Editing a nanobody against a Xanthomonas WGR domain-containing protein

The surface this nanobody covers is a stretch of beta strand, the loops at either end of it and a neighbouring helix that carries both greasy and charged side chains. It belongs to a WGR domain-containing protein from Xanthomonas, and the sequence here may be just one domain.

The target: MALHVEESGFRIEVSSAQSSDGWRSMVVAYEVGGPRAFGPLQSVPFPSREEAESGALELIREKILSRGASG

The starting nanobody: QVQLVESGGGLVQPGGSLRLSCAASGSIFKYRPMGWYRQAPGKQRELVAHITSSGLTDYADSVKGRFTISRDNAKNTVYLQMNSLKPEDTAVYYCNEILWFDLDTGRPDISGYKSWGQGTQVTVSS

In silico complex, binder last:
Amino acid sequence: MALHVEESGFRIEVSSAQSSDGWRSMVVAYEVGGPRAFGPLQSVPFPSREEAESGALELIREKILSRGASG
Amino acid sequence: QVQLVESGGGLVQPGGSLRLSCAASGSIFKYRPMGWYRQAPGKQRELVAHITSSGLTDYADSVKGRFTISRDNAKNTVYLQMNSLKPEDTAVYYCNEILWFDLDTGRPDISGYKSWGQGTQVTVSS
Repeated sequence: MALHVEESGFRIEVSSAQSSDGWRSMVVAYEVGGPRAFGPLQSVPFPSREEAESGALELIREKILSRGASG
Repeated sequence: QVQLVESGGGLVQPGGSLRLSCAASGSIFKYRPMGWYRQAPGKQRELVAHITSSGLTDYADSVKGRFTISRDNAKNTVYLQMNSLKPEDTAVYYCNEILWFDLDTGRPDISGYKSWGQGTQVTVSS
């Protein structure tokens, strides 16, 4: 199951899968109307699918903010 | 992100050894991959070594066979044993957790990290 989120000028796709060390998310982010900005990136493991989804969203939001910090 | 304090740097002759320590705070340290990085003047910060939560390690080619990363989860500490040091190893060394792996390269992605410690200076000079 994949999540699709648009925010801050990006379209973010999150998919999560169980691995040997927990649940990990894969994230790809595109600029709205533009190219892929991030990913594919694999997150650190989380204890559950729900935590992997929400945790990956928090982490990718930080990357998005840091990209704009110099502006 | 965890708070990180690097220590153990110093001045050493070529061929010498140093052991760096990284004291981390944060409740989830034992579940996080950790890395050692270095930054020489005028250069980008580069990953030198990383260690998974289960203890698997990987190294940059330039240090393979000379450097060893290890962790002590009970002490929330990561170590970098550096042997056979060369002048080109001169840099400020940093530790940090690894939050993302880039699936195209198979390597940790450190772009956009907001928090770094002060680092520890390693100088290799005759």

All structures and binding changes here are computed, and none is confirmed by measurement. Residues are numbered sequentially along each chain, with no antibody numbering scheme. The nanobody binds mostly through its CDR3 loop, with a little help from CDR1. Each variant is made from the running best and compared with it.

How does I98L + W100S + D104V affect the favourability of binding? In the binder's CDR3, Ile98 grazes target Val44 and Asp104 rests on target Pro40, while Trp100 lies between the target's strand (Leu41 to Ser43) and helix (Ala56, Leu59, Ile60, Lys63). Predicted favourability goes down sharply, and no reliable bound structure emerges. Serine is probably too small and polar to replace the ring, though the other edits may contribute.

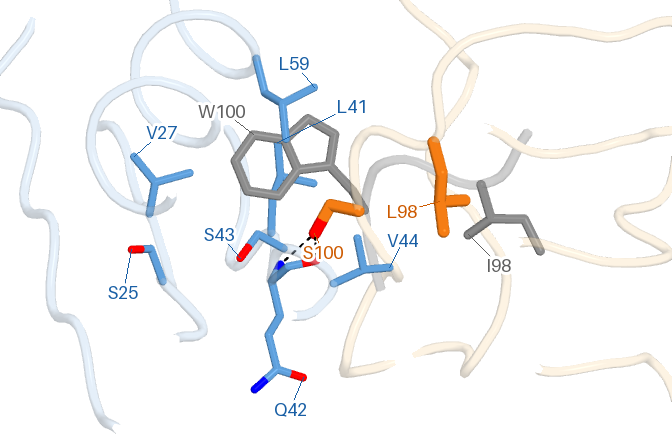
W100S and I98L near target Leu41 to Val44 and Leu59, with old side chains gray, new ones orange and target residues blue. Dashes in these pictures mark polar contacts in a single prediction; some don't hold up in repeat predictions, and the text doesn't count them.

Is L99R + D102T + G112L likely to make the binder stickier? Within CDR3, Leu99 makes a backbone hydrogen bond with target Val44 and touches Leu59, Asp102 brushes target Pro40 and Leu41, and Gly112 brushes target Lys63 and Ser66. No, predicted binding is about the same. Arg99 keeps the backbone bond and forms a salt bridge with target Glu58, and Leu112 settles against target Leu59 and Lys63. Binder Trp100 and Leu103 lose some packing, which may offset those gains.

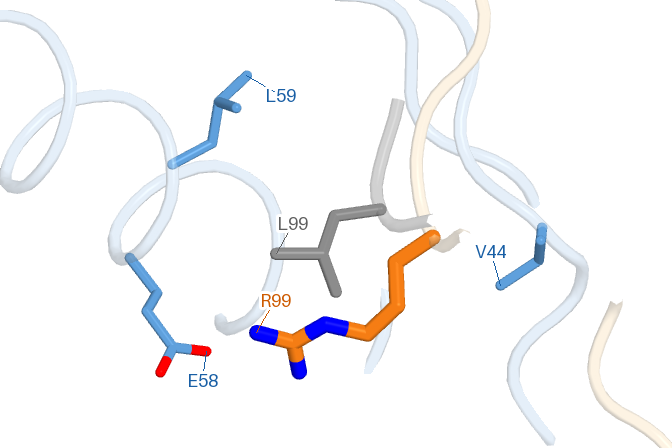
L99R with target Val44, Glu58 and Leu59.

Does L99D + S111E give a stronger binder, a weaker one or no change? Binder Leu99 sits by target Val44 and Leu59, and Ser111 in CDR3 hydrogen-bonds to target Lys63. The prediction is essentially no change. Asp99 keeps the backbone bond despite approaching the like charge of target Glu62, and Glu111 retains only a backbone link to Lys63. Position 99 seems tolerant, perhaps because its hydrogen bond needs no particular side chain.

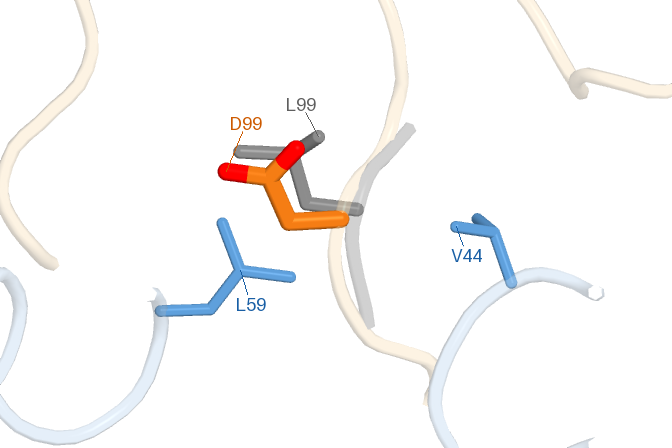
L99D with target Val44 and Leu59.

With R32Y + W100V, is binding increased, decreased or unchanged? Arg32 in CDR1 only skims target Val44, while binder Trp100 spans strand and helix. Predicted binding is decreased, and the variant cannot be placed on the target with confidence. Valine is hydrophobic but short, so it plausibly leaves much of the ring's space empty, although Tyr32 is not ruled out here.

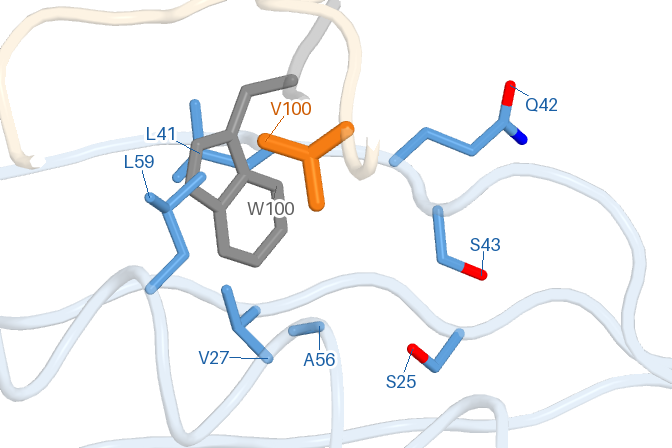
W100V with target Val27, Leu41 to Ser43, Ala56 and Leu59.

What does R32E + W100T + D102Y do to the favourability of binding? Binder Arg32 and Asp102 make glancing contact near opposite ends of the target strand, and Trp100 nestles against it. Computed favourability drops steeply, with no trustworthy complex to inspect. Another small residue at 100 is the likeliest cause, but the charge reversal at 32 and the bulk at 102 could add to it.

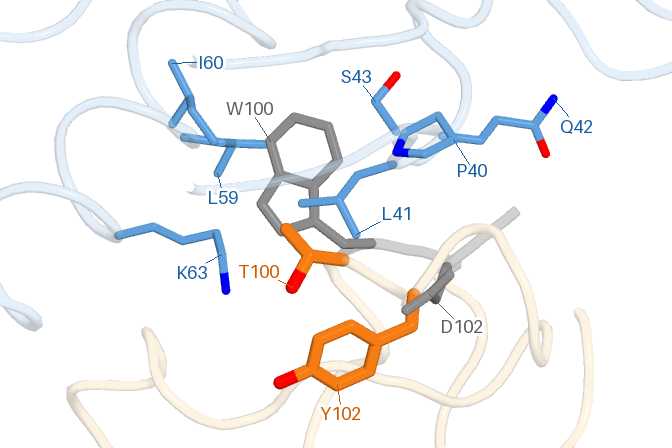
W100T and D102Y, laid onto the earlier design's pose, with target Pro40 to Ser43, Leu59, Ile60 and Lys63.

Should D102P + L103W + D104E make the nanobody stickier? Binder Leu103 nestles among target Met26, Pro40, Leu41 and Gln42 and makes a backbone hydrogen bond with Pro40, which the flanking aspartates also touch. No, it is predicted to be less sticky, and its placement is uncertain. Tryptophan may be too large for leucine's niche, or proline may bend the backbone out of register.

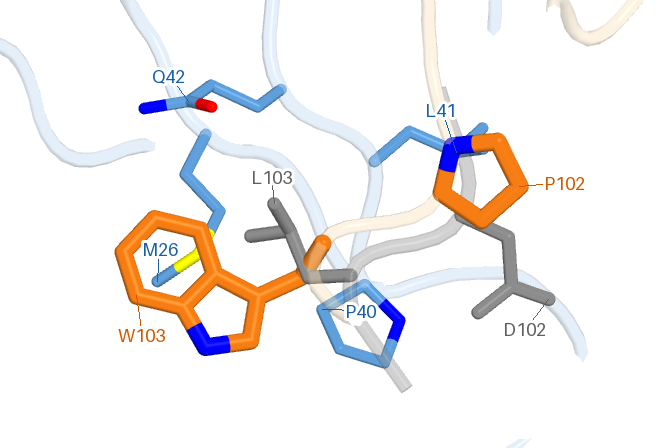
L103W and D102P with target Met26, Pro40, Leu41 and Gln42.

Stronger, weaker or no change: where does P33D + L99T belong? Pro33 in CDR1 leans on target Val44, the residue to which binder Leu99 bonds. It belongs under no appreciable predicted change. Asp33 only grazes target Val44 and Pro45, and Thr99 still touches target Leu59 but loses the backbone bond. Neither lost contact appears essential.

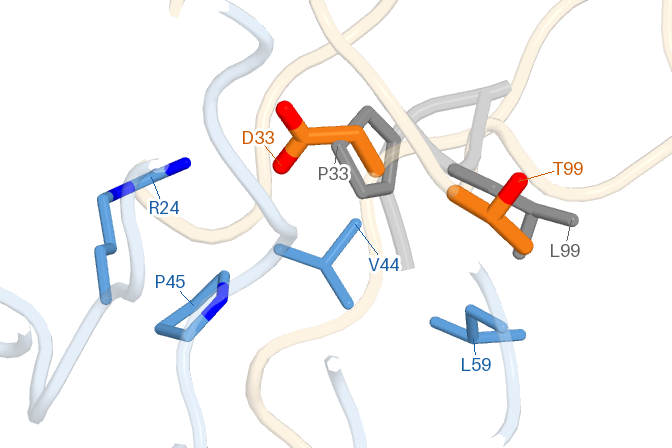
L99T and P33D with target Arg24, Val44, Pro45 and Leu59.

How should we classify the effect of W100Q + F101L + D102G? These run consecutively along CDR3: Trp100 reaches the target helix, Phe101 pairs its backbone with target Gln42, and Asp102 brushes target Pro40 and Leu41. Predicted binding is greatly decreased, leaving no dependable model of the complex. Glutamine has length but no broad hydrophobic face, and glycine may loosen the segment that lies along the target strand.

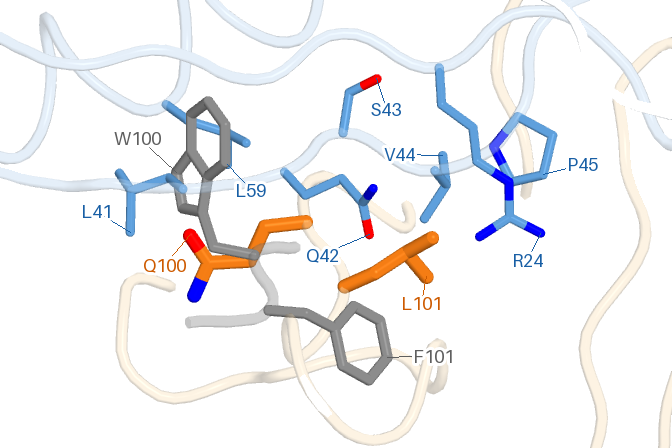
W100Q and F101L with target Leu41 to Pro45 and Leu59.

Does binding become more or less favourable with I98Y + D109R? Binder Ile98 is barely in reach of target Val44, and Asp109 in CDR3 touches target Leu41 and forms a salt bridge with Lys63. It is computed to become less favourable, with no convincing bound arrangement. Arginine would put a positive charge beside the lysine, a plausible penalty, though the larger Tyr98 could also disturb the loop.

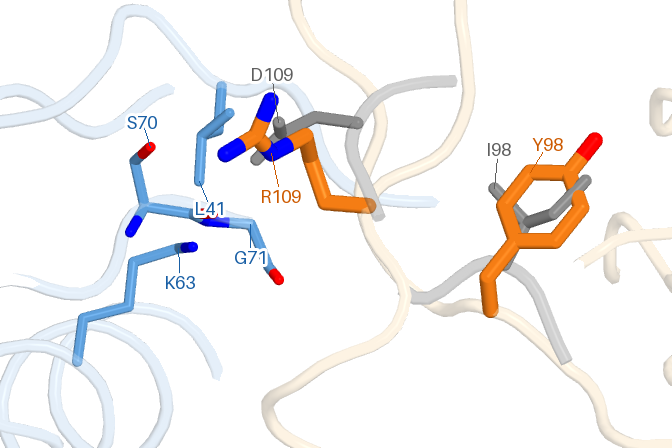
D109R and I98Y with target Leu41, Lys63, Ser70 and Gly71.

Is the binder likely to stick better with P33I + K114R? Binder Pro33 rests on target Val44, and Lys114 in CDR3 lies against Glu62 on the target helix. No, it is expected to stick about as well as before. Ile33 skims target Val44 and Pro45, and Arg114 skims target Glu62, Leu65 and Ser66. These look like peripheral contacts that can loosen at little cost.

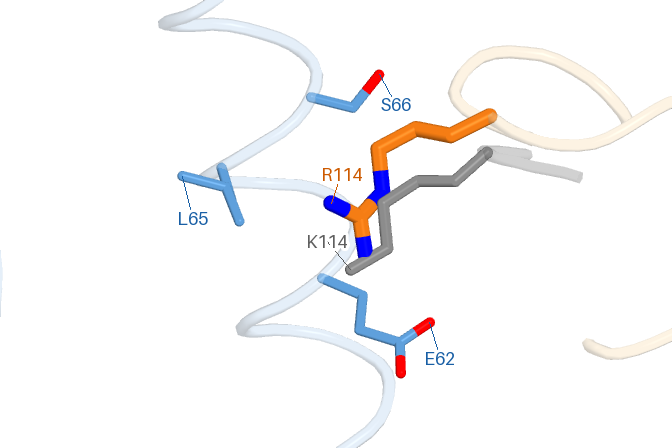
K114R with target Glu62, Leu65 and Ser66.

Which bin suits R32Y + G112N + K114Q: stronger, weaker or no change? Binder Arg32 grazes target Val44, Gly112 grazes target Lys63 and Ser66, and Lys114 touches target Glu62. The predicted bin is no change. Tyr32 now packs against Val44, while Asn112 has no lasting contact and Gln114 hardly reaches Glu62. Since Tyr32 is tolerated here, the earlier decline with R32Y + W100V more likely comes from the valine. The starting design remains the running best.

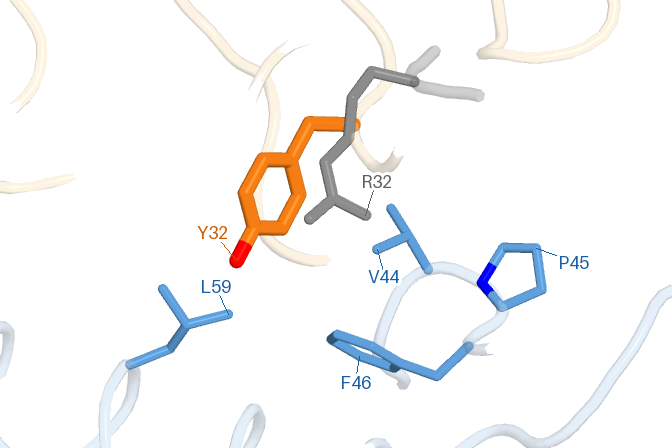
R32Y with target Val44, Pro45, Phe46 and Leu59.

Does Y31L + P33A increase binding, decrease it or leave it unchanged? Both edits are in CDR1, where Tyr31 brushes target Pro45 and Pro33 sits on target Val44. Predicted binding is increased, and this variant becomes the running best. Neither new residue holds a steady contact, but binder Leu99 now packs against Val44, and Trp100 trades target Val27, Ile60 and Lys63 for Ser25 and Gly55. Smaller CDR1 side chains may let CDR3 seat differently, though the two edits cannot be separated.

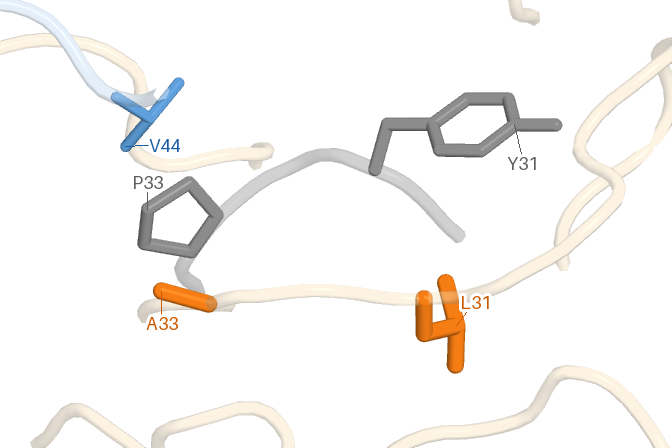
P33A and Y31L with target Val44.

How does the favourability of binding respond to L99S + W100F + Y113F? In the running best, Leu99 both bonds to and packs against target Val44, Trp100 lies between the strand and target Gly55, Ala56 and Leu59, and Tyr113 in CDR3 has no steady partner. Predicted favourability goes down. The binder shifts, Phe100 moves toward target Val27, Ile60 and Lys63, and a salt bridge from binder Asp104 to target Arg36 disappears. Ser99 keeps the backbone bond but packs on target Leu59 instead of Val44. The shift may explain the loss, but no single edit can be blamed.

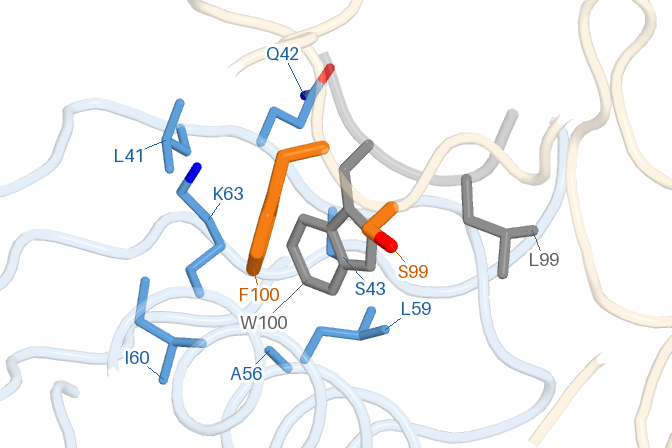
W100F and L99S with target Leu41 to Ser43, Ala56, Leu59, Ile60 and Lys63.

Is K30R + W100F + Y113N likely to add stickiness? Lys30 in CDR1 and Tyr113 in CDR3 have no stable target contact, while binder Trp100 sits between strand and helix. Yes, the variant is predicted to be stickier, and it takes over as the running best. Phe100 covers target Leu41 to Ser43, Gly55, Ala56 and Leu59, while Arg30 and Asn113 stay clear and binder Leu99 stops packing on Val44. Phenylalanine can evidently fill this site, but it appears in both a weaker and a stronger prediction, so the accompanying edits seem to matter.

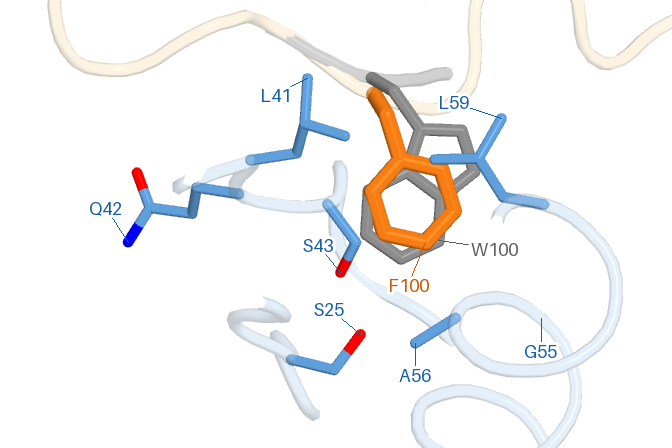
W100F with target Ser25, Leu41 to Ser43, Gly55, Ala56 and Leu59.

Would S54D + L56S + I110T make a stronger binder, a weaker one or neither? Ser54 and Leu56 in CDR2 and Ile110 in CDR3 all lack steady contact with the target. The prediction is a stronger binder, and these edits are carried forward. The new, more polar residues make no steady contact either, so the interface does not explain the gain.

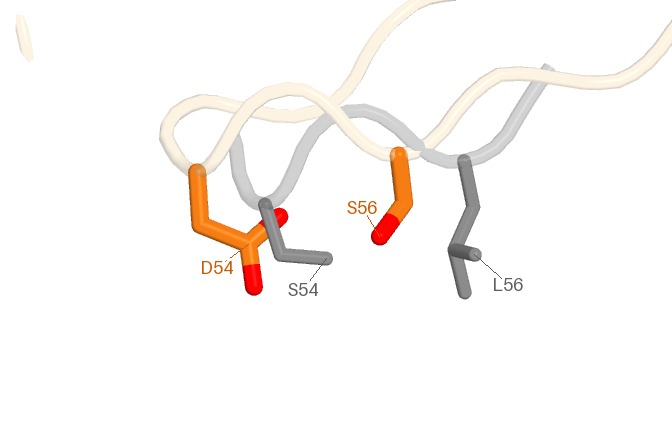
S54D and L56S, with no target residue close enough to draw.

Is binding increased, decreased or unchanged by L31I + D109Y? Binder Leu31 now lightly touches target Asp21, Val44 and Pro45, and Asp109 has its salt bridge with target Lys63. Computed binding is decreased. Tyr109 still touches target Leu41, but the salt bridge is gone, as are the hydrogen bonds from binder Ser111 to Lys63 and from binder Arg32 to the Pro45 backbone. Ile31 has no steady contact. Losing the negative charge is a likely cause, consistent with the D109R variant, though neither tests position 109 alone.

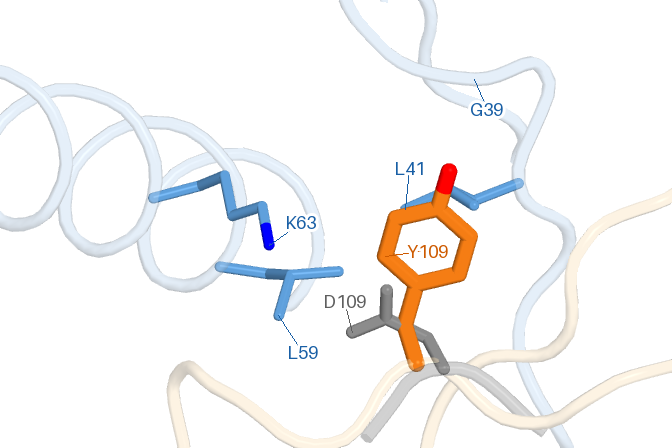
D109Y with target Gly39, Leu41, Leu59 and Lys63.

The best design overall carries K30R + Y31L + P33A + S54D + L56S + W100F + I110T + Y113N. It is predicted to bind far better than the start, although the modelled interface is only moderately confident.

Its sequence: QVQLVESGGGLVQPGGSLRLSCAASGSIFRLRAMGWYRQAPGKQRELVAHITSDGSTDYADSVKGRFTISRDNAKNTVYLQMNSLKPEDTAVYYCNEILFFDLDTGRPDTSGNKSWGQGTQVTVSS

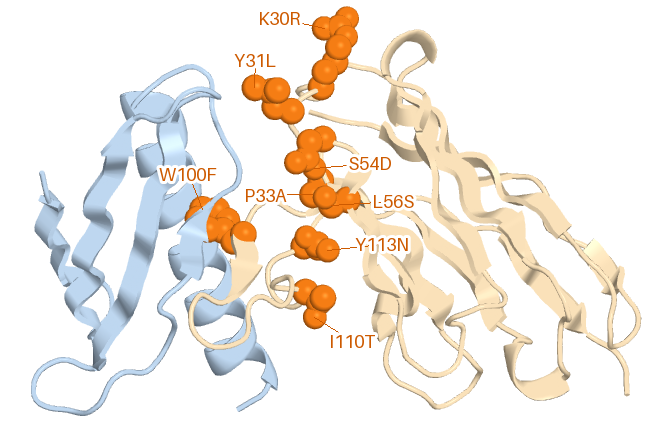
The whole final complex, with the target pale blue, the binder pale orange and side chains that differ from the start as orange spheres.

So what does this target want? The predictions favour a CDR3 that lies along the target strand, with backbone hydrogen bonds from binder positions 99, 101 and 103 to Val44, Gln42 and Pro40. They favour an aromatic ring at 100, phenylalanine or tryptophan, between that strand and target Gly55, Ala56 and Leu59. They also favour keeping binder Leu103 against target Met26 and Pro40, and an aspartate at 109 to meet target Lys63, supported by binder Ser111.

Binder positions 99, 112 and 114 appear more forgiving, and the smaller pair of Leu31 and Ala33 seems to suit CDR1. The things to avoid are small or polar residues at 100, loss of the negative charge at 109, and proline at 102 together with a bulky residue at 103. Each of those warnings rests on variants with several edits, so each remains an inference.